The target is the serine-protein kinase RsbW from Pseudonocardiaceae.

Target sequence: MSEVGTSPVVRAHGVRAVEVKVFADAEQVPLLRSFAADIAMRLDFDLDAIEDLRMAVDEACSLLVRAAVPGSALACGFEPGEQVITVRVGVDATGPTPPSADAMGWQILTTLAQGVTERVEPAGGGHRVTIELTSGPAGIDSP

Starting minibinder sequence: SERRRRRRRQMRISILTRIIRSYIEELKSDPDNAFLIFMLQDHVDLLEREMKEDPDNEAGLEAIRRGKRVLEEYRRRQRQ

Predicted structure:
Amino acid sequence: MSEVGTSPVVRAHGVRAVEVKVFADAEQVPLLRSFAADIAMRLDFDLDAIEDLRMAVDEACSLLVRAAVPGSALACGFEPGEQVITVRVGVDATGPTPPSADAMGWQILTTLAQGVTERVEPAGGGHRVTIELTSGPAGIDSP
Amino acid sequence: SERRRRRRRQMRISILTRIIRSYIEELKSDPDNAFLIFMLQDHVDLLEREMKEDPDNEAGLEAIRRGKRVLEEYRRRQRQ
């Protein structure tokens, strides 16, 4: 009996959710981008999907660092799923301006990831701003 | 396929070129902004990496050239 097709459901062998927290500084962005590439490689993403994801994470982090309260943290979570990886990036922001207010930056994210969403919510005396990215192992050009 | 991979690499080169141009423009009005300088240098490095397999992309070469000139001028100002 020949196998009918390939199912992405079994692509997350042994890779568990990972959370990383660093200072919200420009020099930390390359570290998170490299970590995203390593996770995607462990999930057997194709080479273009890895490159697209690392650039999406880079741009998401860059948008958030610009908005972050000085001295605060940049949090990045990676959640492997059956057919996608979900990446959540967040900061404590100086104001309520959503990431999508940067039209060029937002358009870049929507080009590089299968899904992009944002959230701005009150947190203490300020705002919590998050970006959520989703991508699959074959990237944005997959059927 | 090799054609699909090349097309997606050209897309990423185009994106990096746009990002670099944007940082250069912001630096015109804020030339000593440490965040912008770091991000410009970082994205020039990323674009050079992407262009290893497409070294003749003229828009990318021009963005790199312009970015490096801005970075060199910044470094020159810091040495004085």
């Amino acid at each position: 009996m020949s196998e009918v097709g390939t199912s992405p459901v079994v692509r997350a062998h042994g890779v568990r959710a990972v959370e990383v927290k660093v200072f919200a500084d420009a020099e930390q962005v390359p570290l998170l981008r490299s970590f995203a590439a390593d996770i995607a490689m462990r999930l057997d993403f194709d080479l273009d999907a890895i490159e697209d994801l690392r650039m999406a994470v880079d741009e998401a982090c860059s948008l958030l660092v610009r908005a972050a309260v000085p001295g605060s943290a940049l949090a990045c979570g990676f959640e492997p799923g059956e057919q996608v990886i979900t990446v959540r990036v967040g900061v404590d922001a100086t104001g309520p301006t959503p990431p999508s207010a940067d039209a060029m930056g937002w358009q870049i994210l929507t080009t590089l990831a299968q899904g992009v969403t944002e959230r701005v919510e009150p947190a203490g005396g300020g705002h919590r701003v998050t970006i959520e990215l989703t991508s699959g192992p074959a990237g944005i050009d997959s059927p | 396929s090799e054609r699909r991979r090349r097309r997606r690499r050209q897309m990423r080169i185009s994106i990096l070129t746009r990002i670099i141009r944007s940082y250069i423009e912001e630096l015109k009005s804020d030339p000593d902004n440490a965040f912008l300088i770091f991000m410009l240098q970082d994205h020039v490095d990323l674009l050079e990496r992407e262009m290893k397999e497409d070294p003749d992309n003229e828009a990318g070469l021009e963005a790199i050239r312009r970015g490096k000139r801005v970075l060199e001028e910044y470094r020159r100002r810091q040495r004085q």

All structures, and all verdicts on whether binding rises, falls or holds, are computed rather than measured.

Binder R5 forms a salt bridge with target D48, while binder E50 lies near the like-charged target E51. Is R5H+E50F tolerated without loss of affinity? No, predicted affinity falls sharply, so the starting design remains the parent, the best design so far on which each candidate is built. The candidate cannot be placed reliably on the target, leaving no contacts to show which mutation is responsible.

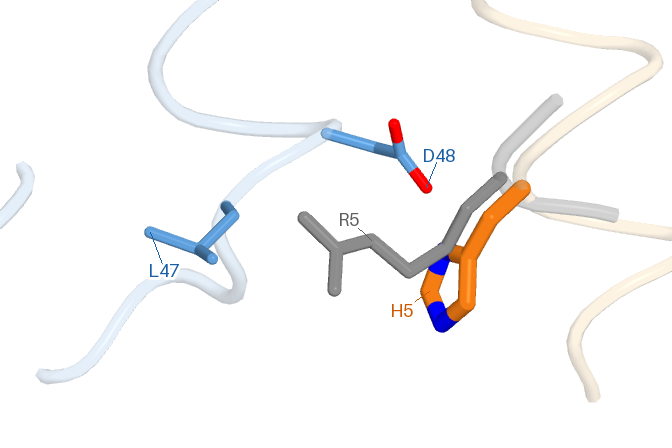
R5H beside target L47 and D48, with the old side chain gray, the new one orange and target residues blue. Dashes in these pictures mark polar contacts in a single prediction; some don't hold up in repeat predictions, and the text doesn't count them.

R4, on the binder's first helix, rests against target D141. What is the expected effect of R4E on binding? It is expected to diminish binding greatly, and the parent stays. The glutamate hardly reaches D141, and binder M39 loses contact with target A26. A likely cause is repulsion between the new negative charge and this acidic part of the target.

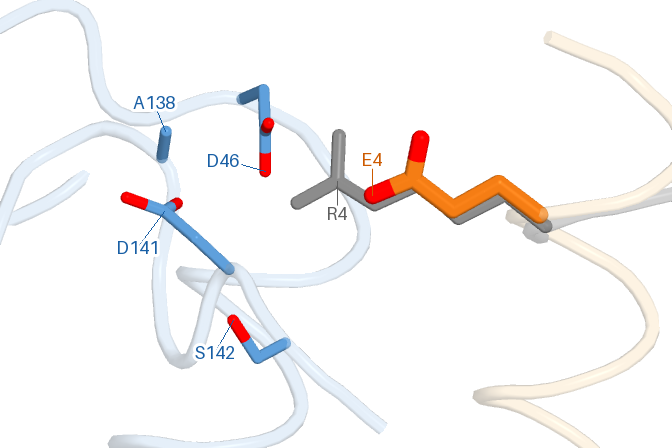
R4E with target D46, A138, D141 and S142.

Further along that helix, I19 lies against target I108. How would you characterise the impact of I19K on the bound state? The modelled bound state is stabilised, and this candidate becomes the parent. The lysine keeps the I108 contact and adds a salt bridge to target E59, although binder M39 loses touch with target A26. Lysine probably suits the site because its hydrocarbon stem covers a nonpolar surface while its charged tip reaches an acid.

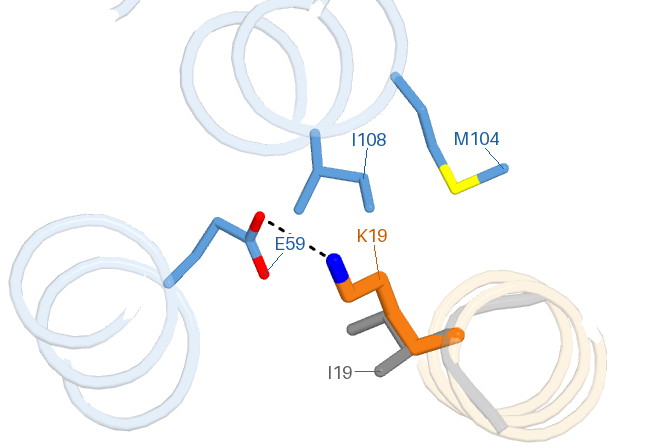
I19K with target E59, M104 and I108.

Binder R18 hydrogen-bonds to target Q107, and F38, on the binder's second helix, covers target A26, E27 and P30. Does the R18T+F38M candidate lose affinity? Yes, it is predicted to, and it is set aside. The threonine meets target M104 instead of Q107, while the methionine keeps A26 and E27 but misses P30. Losing the fit of an aromatic ring against proline may be the cost, though this pair alone cannot separate the mutations.

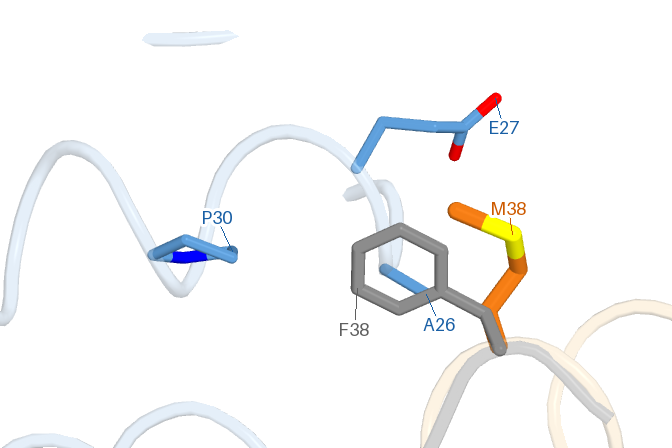
F38M with target A26, E27 and P30.

F35, also on the second helix, sits against target A26, V65 and R66, and binder R18 still bonds to target Q107. How would binding shift if the binder took on R18V+F35S? It is predicted to stay about level, so the parent is kept. The valine contacts target M104, and the serine only grazes A26. Elsewhere, binder K19 gains a salt bridge to target D58 while packing less against E59, and binder M39 regains A26. These gains may offset the missing ring, or the ring may contribute little.

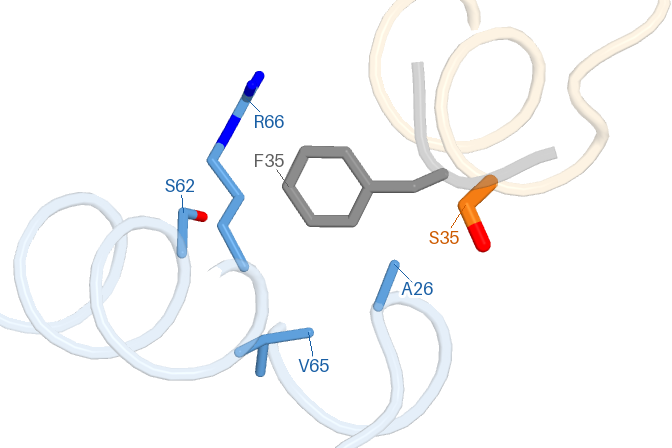
F35S with target A26, S62, V65 and R66.

On the first helix, R8 touches target D48, forms salt bridges with D52 and D141, and hydrogen-bonds to the backbone of A138. Which binds more strongly, R8W or the parent? Neither; they look equivalent in the prediction, and the parent stands. Tryptophan lies against D48 and D141 without those polar bonds, so its broad surface may compensate. Binder K19 again gains target D58 and packs less against E59, and binder M39 recovers target A26.

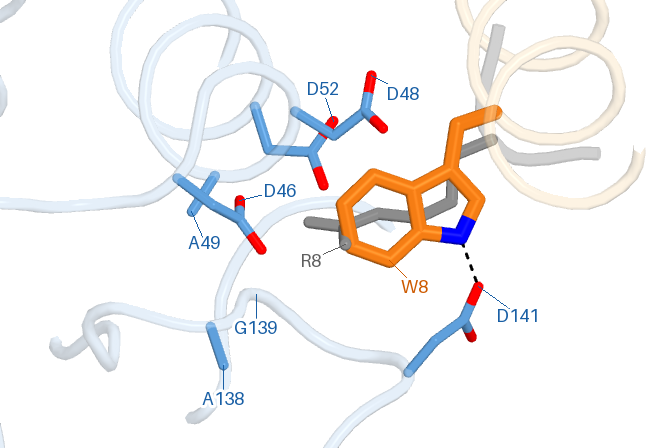
R8W with target D48, D52, A138, D141 and their neighbours.

Binder R18, on the first helix, offers its hydrogen bond to target Q107. Is R18A tolerated without loss of affinity? Yes, predicted affinity is essentially unchanged, though the mutation is not carried forward. Alanine only brushes target M104. The hydrogen bond seems to be worth little, perhaps because water can satisfy both partners just as well.

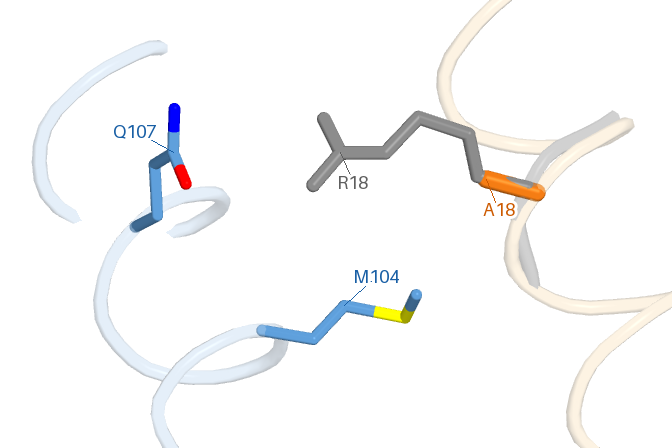
R18A with target M104 and Q107.

On the second helix, D42 forms a salt bridge with target R33 but also sits near the acidic target D58, while binder L46 leans on the same R33. What should we expect D42S+L46M to do? It is expected to enhance binding, and both mutations join I19K in the new parent. The serine hydrogen-bonds to R33, and the methionine keeps the packing against it. A neutral side chain plausibly retains a polar partner while relieving repulsion from D58, but neither mutation is tested alone.

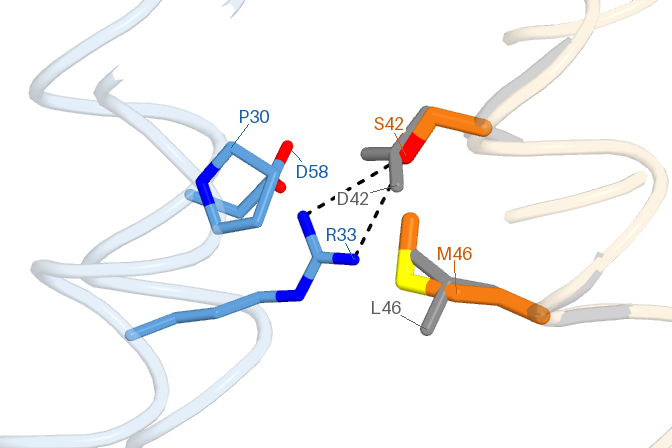
D42S+L46M with target P30, R33 and D58.

In this parent, R18 touches target M104 as well as bonding to Q107, while E53 on the binder's second helix has no lasting partner on the target. How does R18A+E53K affect the bound state? Its computed stability is about the same, and the parent is retained. Alanine makes only glancing contact with M104, and the lysine finds no regular partner, which probably explains why reversing this charge matters so little.

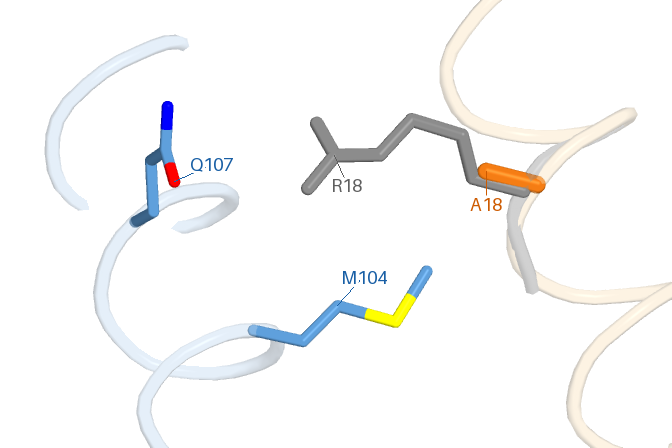
The R18A mutation of this pair, with target M104 and Q107.

R7, on the binder's first helix, forms a salt bridge with target D141. Does the R7S candidate lose affinity? No, predicted affinity is preserved, with no gain to displace the parent. Serine just skims target S142. Binder R8 also gives up its bonds to target D141 and A138 for hydrogen bonds to the backbones of T111 and I140, suggesting that this region has several comparable arrangements.

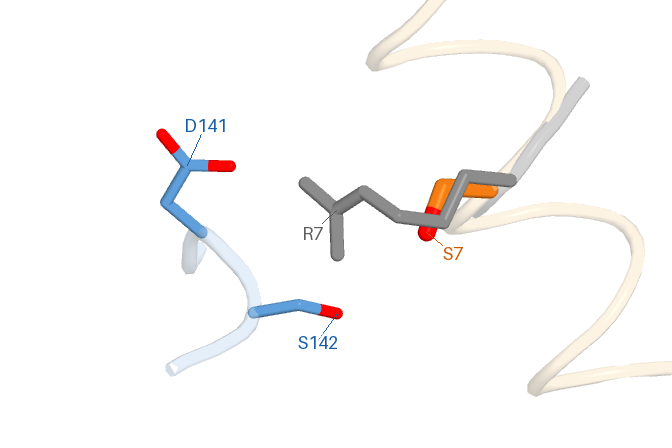
R7S with target D141 and S142.

R12, on the first helix, forms salt bridges with target D48 and D52 and lies along E51 and M55. One turn away, binder L16 also touches M55. How would binding shift with R12K+L16F? It is predicted to weaken greatly, and both mutations are dropped. No dependable bound arrangement emerges. Lysine keeps the charge but lacks arginine's broad, forked head, which may be needed to hold both acids; the bulkier phenylalanine could also contribute.

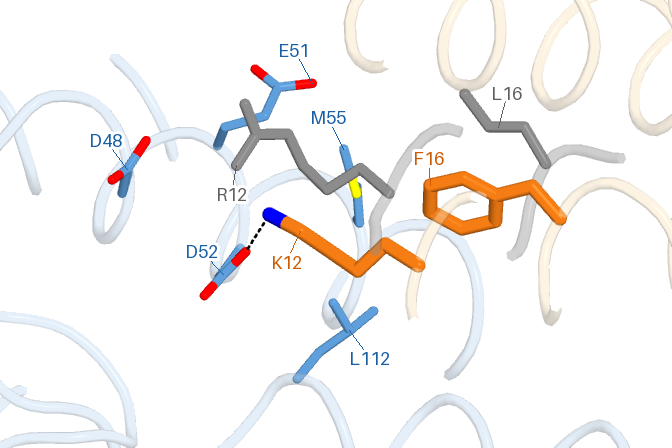
R12K+L16F with target D48, E51, D52, M55 and L112.

Binder R5 now makes only faint contact with target D48, and N57, in a binder loop, has no consistent contact. Which binds more strongly, R5H+N57V or the parent? They are modelled as equivalent, so the parent continues. Histidine rests against D48 and hydrogen-bonds to it, while the valine stays unengaged. This tolerance casts suspicion on E50F in the earlier R5H+E50F pair, although the parent has since changed.

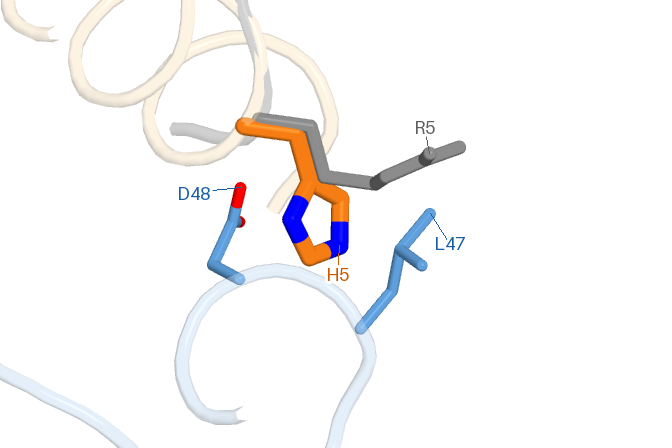
R5H with target L47 and D48.

Binder L16 contacts target M55, and binder F38 spans target A26, E27 and P30. Is L16Y+F38S tolerated without loss of affinity? No, the predicted loss is large, and the parent is unchanged. Tyrosine maintains the M55 contact, but serine scarcely reaches A26 and E27 and leaves P30 uncovered. As with F38M, removing the ring is a likely cause, though a poor fit of the tyrosine cannot be excluded.

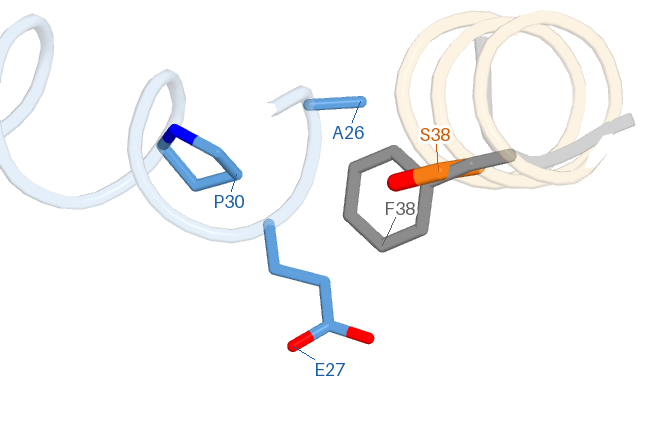
F38S with target A26, E27 and P30.

Q10 lies on the binder's first helix without regularly meeting the target. What is the expected effect of Q10L? It is expected to have no real effect, and it is not adopted. Leucine does not engage the target either, so its added nonpolar surface presumably has nothing there to bury against.

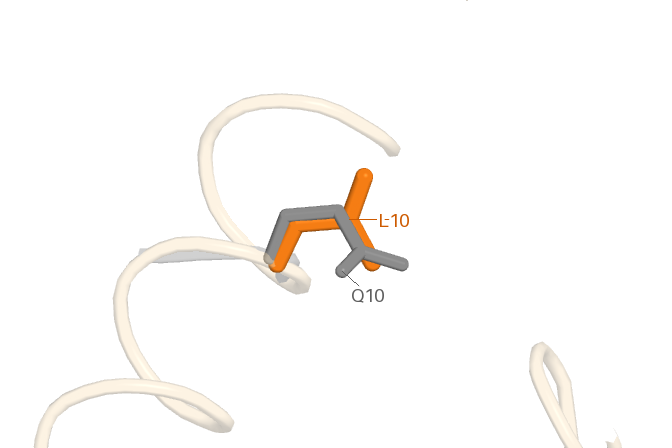
Q10L, with no target residue near enough to draw.

E58 and Y74 belong to the binder's third helix, and neither keeps contact with the target. What is the impact of E58A+Y74N on the bound state? Its predicted stability is unaltered, and the parent stays. Both new residues remain outside the interface. Binder M39 picks up a contact with target S62, apparently without benefit.

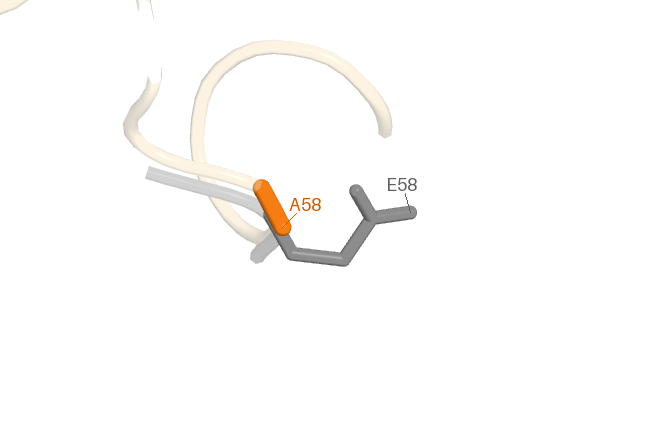
E58A, with no target residue within drawing range.

Binder R18 still touches target M104 and bonds to Q107. Does R18A, made alone in the present parent, lose affinity? No, computed affinity is preserved, and the parent keeps its arginine. Alanine again only grazes M104, while binder M39 meets target S62. This suggests that E53K was not masking a cost in the earlier pair.

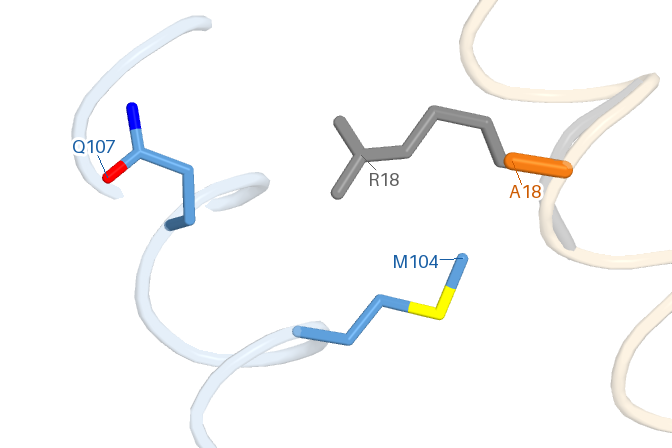
R18A beside target M104 and Q107.

Starting from those same contacts with target M104 and Q107, how would binding shift if the binder took on R18T? The prediction is that it would hardly shift, so the parent is kept. Threonine retains M104 and gives up the hydrogen bond, which again seems dispensable. That points to F38M as the likelier source of the loss in R18T+F38M, allowing for the different parent.

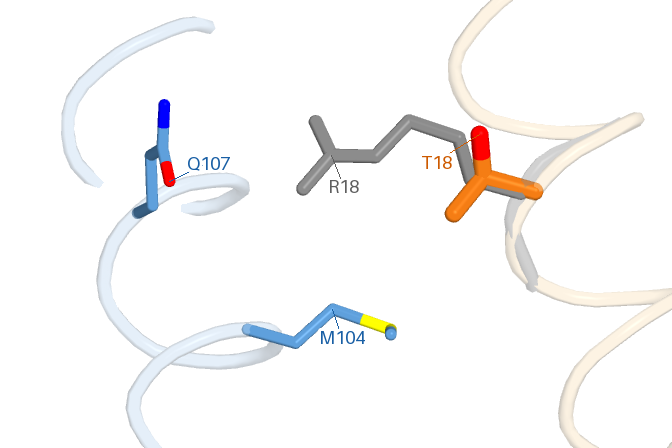
R18T with target M104 and Q107.

Binder R12 bridges target D48 and D52 while resting against E51 and M55. Which binds more strongly, R12N or the parent? The parent is predicted to, by a wide margin, and it remains in place. The candidate has no trustworthy bound structure to inspect. Short, neutral asparagine probably cannot span the acidic cluster, and here the loss can be assigned to position 12 alone.

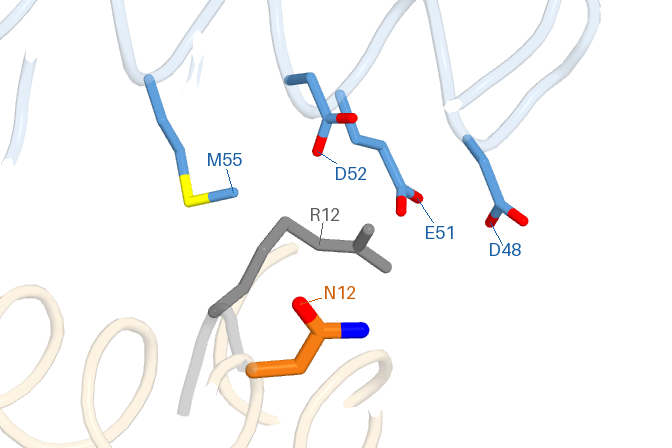
R12N with target D48, E51, D52 and M55.

The best design overall carries I19K+D42S+L46M. It is predicted to bind far better than the starting design, with a confidently modelled interface.

Final sequence: SERRRRRRRQMRISILTRKIRSYIEELKSDPDNAFLIFMLQSHVDMLEREMKEDPDNEAGLEAIRRGKRVLEEYRRRQRQ

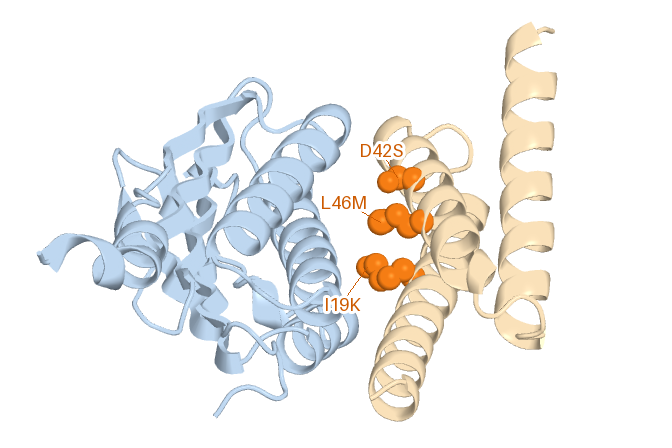
The whole final complex, with the target pale blue, the binder pale orange and side chains that differ from the start as orange spheres.

The predictions favor a first helix that brings positive charge to the target's acids, above all arginine at binder position 12 for target D48 and D52, and lysine at 19 to cross target I108 and reach E59. Binder M11, I15 and L16 cover a largely nonpolar target surface of M55, I108, T111, L112 and I140, though their individual worth is untested. On the second helix, the predictions favor phenylalanine at 38 against target A26, E27 and P30, and the combination of a small, neutral polar residue at 42 with methionine at 46 beside target R33.

Binder position 18 accepts smaller side chains, and the substitutions tried at 7, 8, 10 and 35, like those away from the interface, leave predicted binding about level. The changes to avoid are an acid at binder position 4 and the replacement of R12. Evidence from paired mutations also argues against shrinking F38 and, less certainly, against aromatic residues at 16 or 50.